Q: The target is a DUF1937 family protein from Shimia thalassica: MNEFSLSAWSGLIDWPMLFSEYRGTGLVMRDAALMDVVDSCRGSVAYLASPYSNIAVKPDGQWCPVRSDGAAFEAGRWAAICAVNGLTAVSPVIQTVSMMSADVGDGLCPLDQCFWADWCAPLLRACGGVVVPPIEGWRESEGVWHEVCRAVECNVPVWLLRTGAEFGEGI

The starting minibinder is: SWDEVPKDVEEEFSDLYTRFLDNMSKVLAGDEVNGERYLREFIEAFNKLIGMLPLLPPKLREFLYKILMGYYNEVMAFWNAR

The predicted pose of the binder on its target:
């Protein structure tokens, strides 16, 4: 696989195809409980994959600071839920929104997909798995789709958390 | 969700929010000549944003109140320490 192929692939969201392609591999866990991720990622870091651009961009195509902060807030809520349950989950959305807020030099473009995909790649490689929280719009997020596709192609397991996973049985 | 908010309300809120952040940055830059004017404009935008919160769905209102208060407290702490 190569970076050009990944770019073309990530432009076509197709969850049913992904589920069929990786059936039986142990790489894509649907409707997962949070404790499944905790048990599997014990002693390592999880990548928290959550929507950004489909939240941060208004219907007219303009990037919106208040919507961008909202995306980071939702990621923060889920990072905190993970932390309370013993999972260290690192969110590129939290990190990058904070970086853009501090970037007075305007060297960072919020919607530069290629730049942020490259920035995220070493973070993803350092993680033992990807967790996708049930944040509204995650299925329609090109960013989440790209991160999941890259993860499974690199044999990094992905957990798609069930609706209501924040209310898991706990340990 | 912003989808529940009328487009004109969201547009007004977003414009005020951008102005709020811009004036915050200008205050925190420490401009001795214009800092007081930037602070006044920051507080004006803050008050207008707070006044618009009742127009928003409850979950969004709660989230934005926390964000706005956080920025307000940061700027006021900076100003009072200078």
């Amino acid at each position: 696989m190569n970076e050009f192929s990944l770019s073309a692939w990530s432009g076509l969201i197709d969850w049913p195809m992904l589920f069929s392609e990786y059936r039986g591999t142990g790489l894509v866990m649907r409707d997962a409980a949070l404790m499944d991720v905790v048990d599997s990622c014990r002693g390592s870091v999880a990548y928290l994959a959550s929507p950004y651009s489909n939240i941060a961009v208004k219907p007219d195509g303009q990037w919106c600071p208040v919507r961008s902060d909202g995306a980071a807030f939702e990621a923060g809520r889920w990072a905190a839920i993970c932390a309370v349950n013993g999972l260290t989950a690192v969110s590129p959305v939290i990190q990058t929104v904070s970086m853009m807020s501090a970037d007075v030099g305007d060297g960072l473009c919020p919607l530069d997909q290629c730049f942020w995909a490259d920035w995220c790649a070493p973070l993803l490689r350092a993680c033992g798995g990807v967790v996708v929280p049930p944040i509204e719009g995650w299925r329609e997020s090109e960013g989440v789709w790209h991160e999941v596709c890259r993860a499974v192609e690199c044999n990094v397991p992905v957990w798609l958390l069930r609706t209501g996973a924040e209310f898991g049985e706990g340990i | 969700s912003w989808d529940e908010v009328p487009k004109d309300v969201e547009e007004e809120f977003s414009d005020l929010y951008t102005r709020f952040l811009d004036n915050m940055s200008k205050v925190l830059a420490g401009d001795e000549v214009n800092g007081e004017r930037y602070l006044r404009e920051f507080i004006e935008a803050f008050n207008k944003l707070i006044g618009m919160l009742p127009l928003l769905p409850p979950k969004l209102r709660e989230f934005l109140y926390k964000i706005l208060m956080g920025y307000y407290n940061e700027v006021m702490a900076f100003w009072n320490a200078r």

A: All the structures and binding outcomes here are computed predictions, not measurements.

Q: I only have budget for variants that improve binding. Does Y17F in the binder qualify?

A: It doesn't; predicted binding goes down. Y17, in helix 1, rests against the target's P65 and V66 and hydrogen-bonds to its D69. Phenylalanine keeps the ring but lacks the hydroxyl, so losing that bond is the likely cost, though the variant cannot be placed reliably on the target.

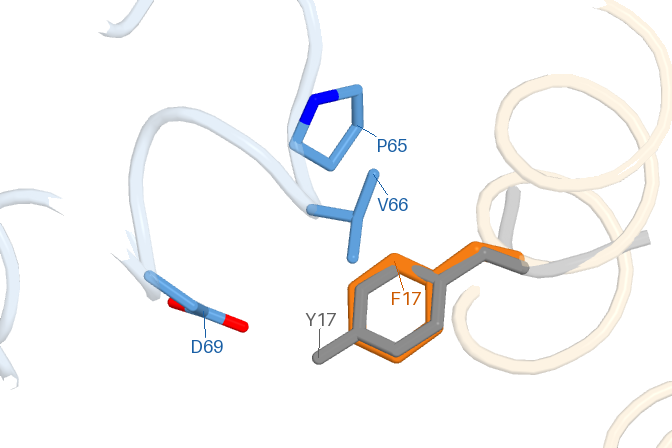
Y17F is overlaid on the earlier pose, with the old side chain gray, the new one orange, and target P65, V66 and D69 blue. These views use one predicted model apiece and draw its polar contacts as dashes; a bond that most other predictions lack is treated as absent in the text.

Q: In what direction, if any, would E10A move binding?

A: Predicted binding stays about where it is, so the start remains the incumbent. E10, in helix 1, forms a salt bridge with target R67, while alanine makes no lasting contact. That bridge seems to bring little net benefit here.

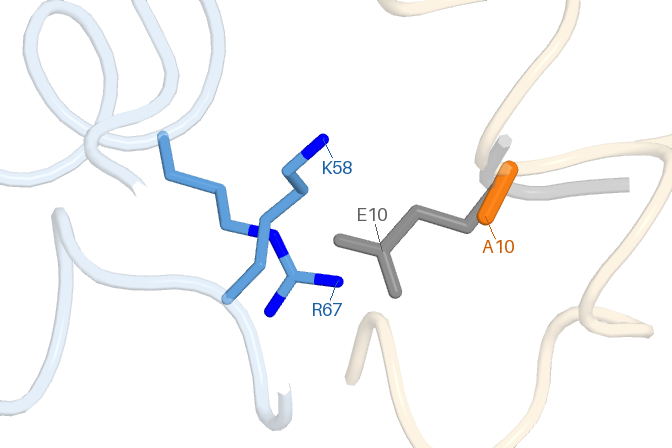
E10A is shown with target K58 and R67.

Q: Does the E11D variant retain less affinity than the incumbent?

A: No, it is predicted to hold more, and becomes the incumbent. E11, in helix 1, has no stable partner on the target, whereas D11 forms a salt bridge with target K58. Aspartate carries the same charge on a shorter side chain, which may position it better for the lysine.

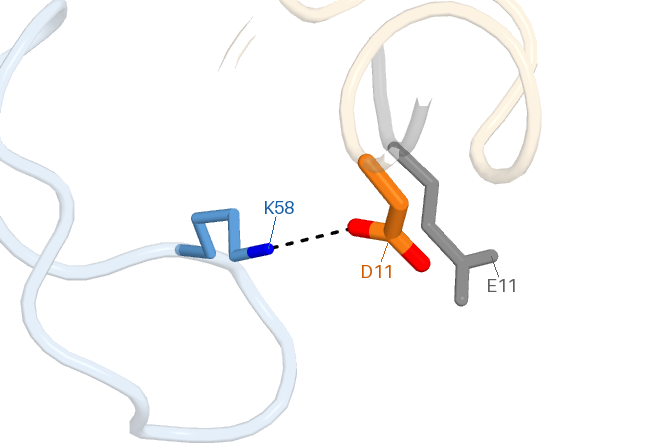
E11D is shown with target K58.

Q: What is your best estimate: does W2Q strengthen, weaken or preserve binding?

A: It weakens it greatly, by this prediction. W2, in a binder loop, lies against the target's V66 and R67, and the glutamine variant has no dependable pose. A broad aromatic ring can cover both a valine and the flank of an arginine, which a smaller, polar side chain probably cannot.

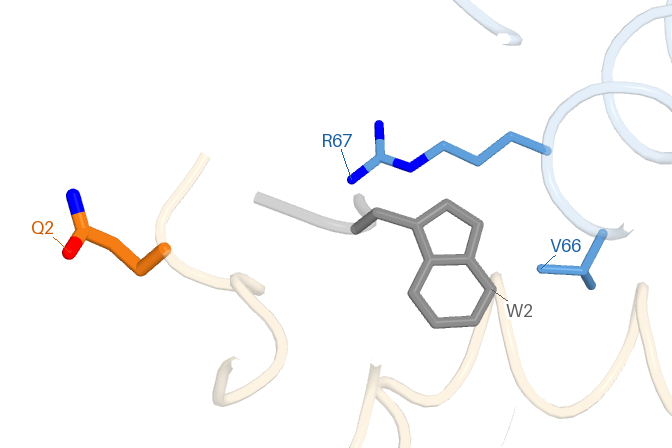
W2Q is overlaid on the earlier pose beside target V66 and R67.

Q: Relative to the incumbent, is the L64Y variant a tighter or a looser binder?

A: Much looser, as modelled. L64, in helix 3, only grazes target V66, and with tyrosine the binding arrangement is uncertain. There may be no room for a larger ring with a polar tip.

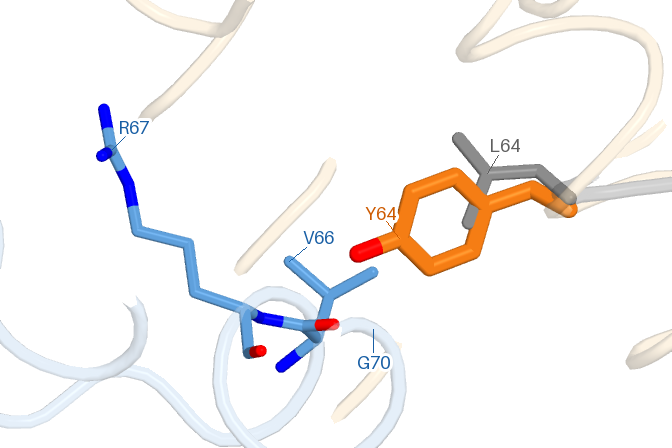
L64Y is overlaid on the earlier pose beside target V66, R67 and G70.

Q: Does Y17N earn a place in my budget?

A: No, computed binding falls sharply. In the incumbent, Y17 sits against the target's P65, V66 and D69 and hydrogen-bonds to that aspartate. The asparagine variant has no clear pose. Its amide can form hydrogen bonds, but presumably lacks the reach and packing surface of tyrosine.

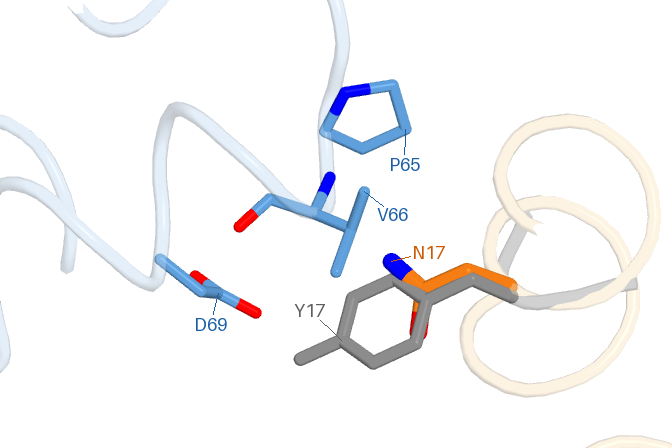
Y17N is overlaid on the earlier pose beside target P65, V66 and D69.

Q: Which way, if any, would Y17F move binding now that the binder carries D11?

A: Steeply downward, in the prediction, again without a trustworthy pose. The ring could in principle still cover target P65 and V66, which points to the hydroxyl's bond with target D69 as the important loss.

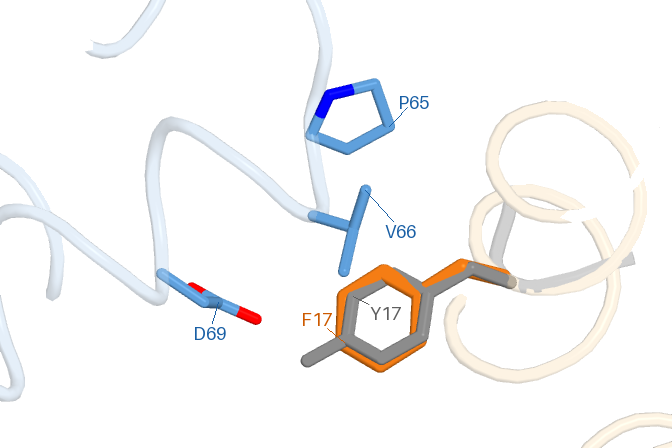
Y17F is overlaid on the earlier pose beside target P65, V66 and D69.

Q: Does K7Q leave the binder with less affinity than the incumbent?

A: No, predicted affinity is about the same, and the change is not kept. K7, in helix 1, brushes target D60, while glutamine brushes target K58 and P59. Neither seems engaged enough to matter.

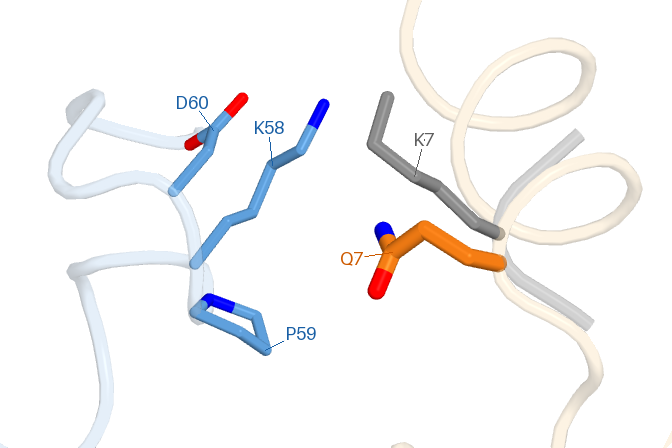
K7Q is shown with target K58, P59 and D60.

Q: Would you expect E10W to strengthen, weaken or preserve binding?

A: It is expected to weaken it severely. In the incumbent, E10 leans on target K58 and pairs with target R67; with tryptophan, no convincing pose emerges. Alanine is tolerated here, albeit before E11D, so bulk is a likelier cause than lost charge alone.

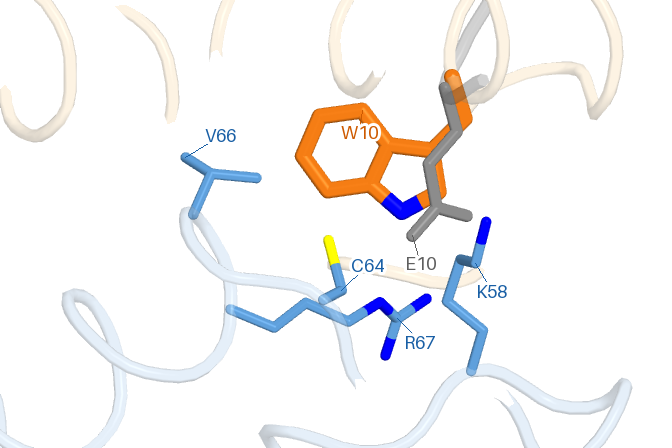
E10W is shown with target K58, C64, V66 and R67.

Q: Is the S14I variant tighter or looser than the incumbent?

A: Looser, by prediction. S14, in helix 1, lightly touches the target's C64 and P65. The variant's placement is uncertain, but branched isoleucine may crowd a spot where serine fits.

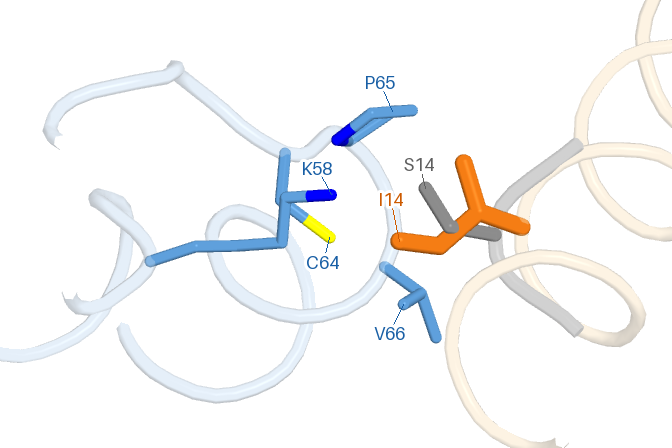
S14I is shown with target K58, C64, P65 and V66.

Q: Does S14Y qualify for my budget?

A: It doesn't; modelled binding drops a long way. Serine's light contact with target C64 and P65 gives way to an unresolved pose. Together with isoleucine, this suggests that space at binder position 14 is limited.

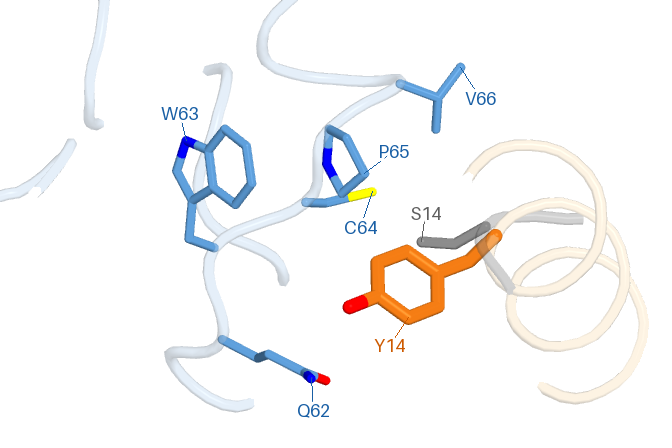
S14Y is shown with target Q62, W63, C64, P65 and V66.

Q: In what direction, if any, would A77S shift binding?

A: Essentially none is predicted, so the incumbent stands. Neither alanine nor serine at this helix 3 position keeps in contact with the target, which probably explains the indifference.

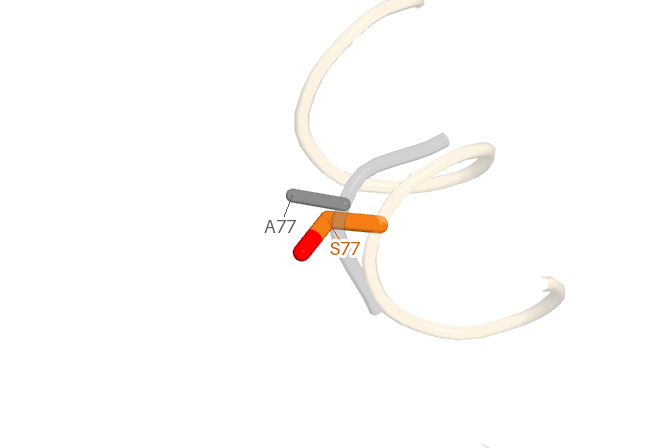
A77S is shown, with no target residue near enough to draw.

Q: Does the L21F variant retain less affinity than the incumbent?

A: Yes, far less, as computed. L21, in helix 1, just reaches the target's P65 and D69, and the phenylalanine variant has no reliable placement. The rigid ring might crowd the target or disturb the binder's Y17, a helical turn away.

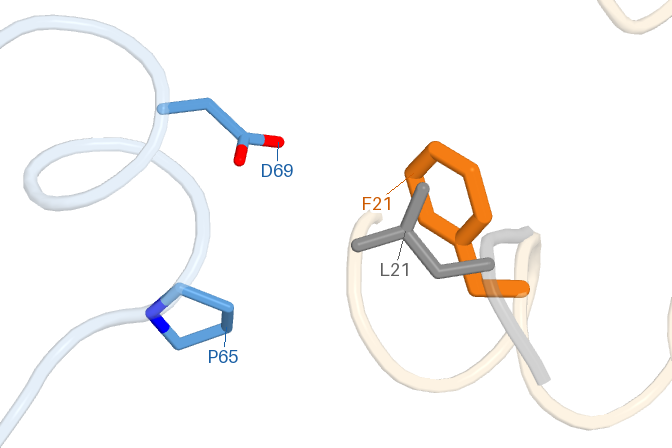
L21F is shown with target P65 and D69.

Q: By your best estimate, does E10D strengthen, weaken or preserve binding?

A: It strengthens it, by this prediction, and joins E11D in the incumbent. D10 keeps the salt bridge with target R67 and gives up glutamate's packing against target K58. A shorter side chain may lose less freedom in forming the bridge, which would fit glutamate doing no better than alanine earlier. The contacts alone don't settle it.

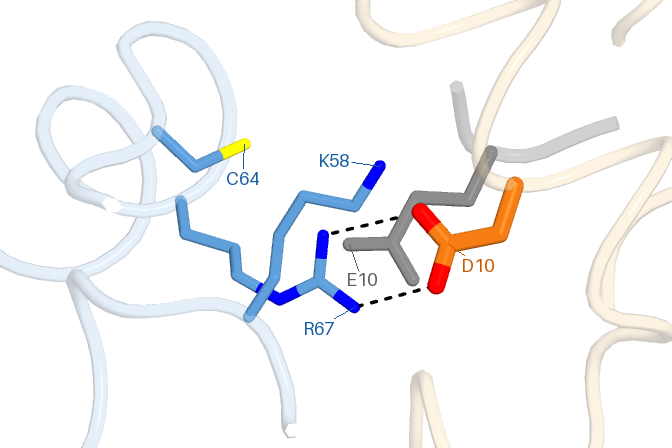
E10D is shown with target K58, C64 and R67.

Q: Compared with the incumbent, does F63M make a tighter or a looser binder?

A: A much tighter one, as modelled, and the change is carried forward. F63, in helix 3, lies against target F73. Methionine contacts both G70 and F73 on the target, and the binder's L64 now settles against target V66. A flexible, unbranched side chain plausibly fits the space over the glycine and lets helix 3 sit more snugly.

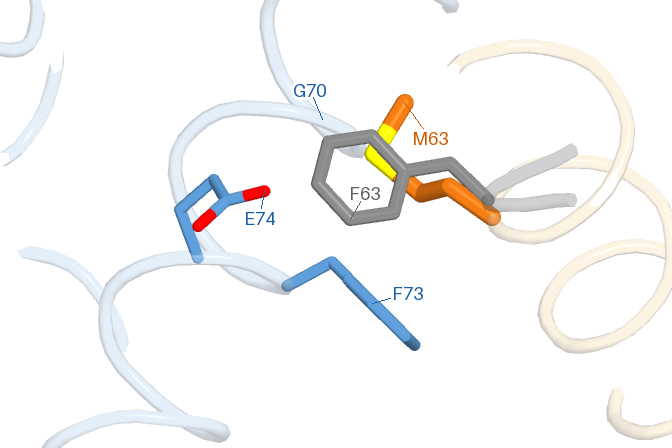
F63M is shown with target G70, F73 and E74.

Q: With my budget reserved for better binders, does W2D qualify?

A: No, predicted binding falls heavily. W2 covers target V66 and R67, while the aspartate variant finds no settled pose. A negative charge might seem suited to the arginine, but, as with glutamine, the lost aromatic surface appears to matter more.

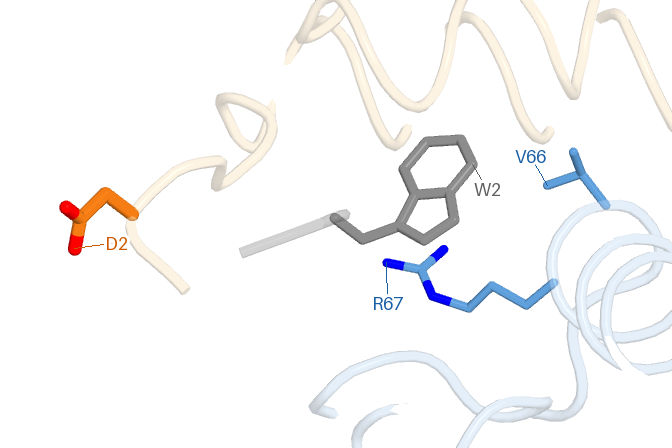
W2D is overlaid on the earlier pose beside target V66 and R67.

Q: Which way, if at all, would Y17V move binding?

A: Far downward, according to the prediction. Y17 packs against target P65, V66 and D69 and hydrogen-bonds to the aspartate, whereas the valine variant cannot be positioned with confidence. Valine is hydrophobic but short and has no hydroxyl, so it probably fills neither role.

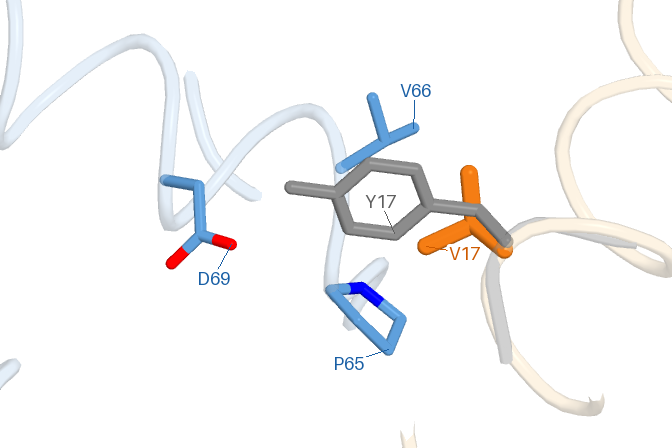
Y17V is overlaid on the earlier pose beside target P65, V66 and D69.

Q: Which design is best overall?

A: The one carrying E10D, E11D and F63M. It is predicted to bind far better than the start, and its interface is modelled with confidence.

Its sequence is: SWDEVPKDVDDEFSDLYTRFLDNMSKVLAGDEVNGERYLREFIEAFNKLIGMLPLLPPKLREMLYKILMGYYNEVMAFWNAR

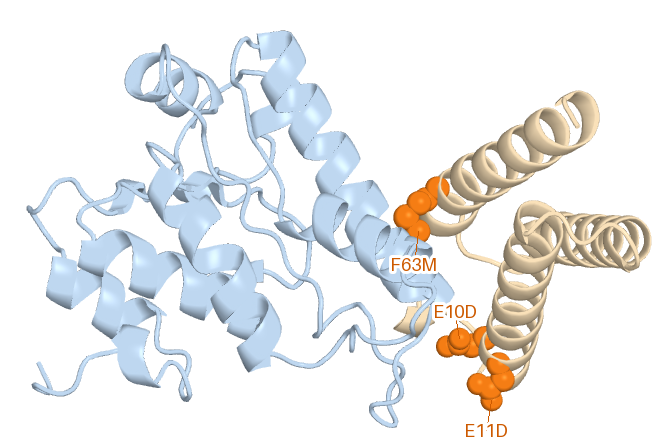
The whole final complex has the target in pale blue and the binder in pale orange, with the side chains changed by E10D, E11D and F63M as orange spheres.

Q: What does this target want from a binder?

A: The predictions favor hydrophobic cover along the target's helical stretch from P65 to F73. On the binder, that means tryptophan at 2 against target V66 and R67, tyrosine at 17 with its hydroxyl on target D69, and methionine at 63 over target G70 and F73. Alongside, they favor short acidic side chains, with aspartates at 10 and 11 pairing with target R67 and K58, respectively.

In the final model, the binder's F13 and L64 also meet target V66, its K66 and I67 lie against target F73, and its I67 and Y71 contact target D69, Y71 with a hydrogen bond. Of these, only L64 is varied, so the preferences at the others remain open.

Binder positions 7 and 77 tolerate the mild changes tried. The predictions argue against replacing the binder's W2 or Y17, and against adding bulk at its positions 10, 14, 21 and 64, even where the existing side chain makes only light contact.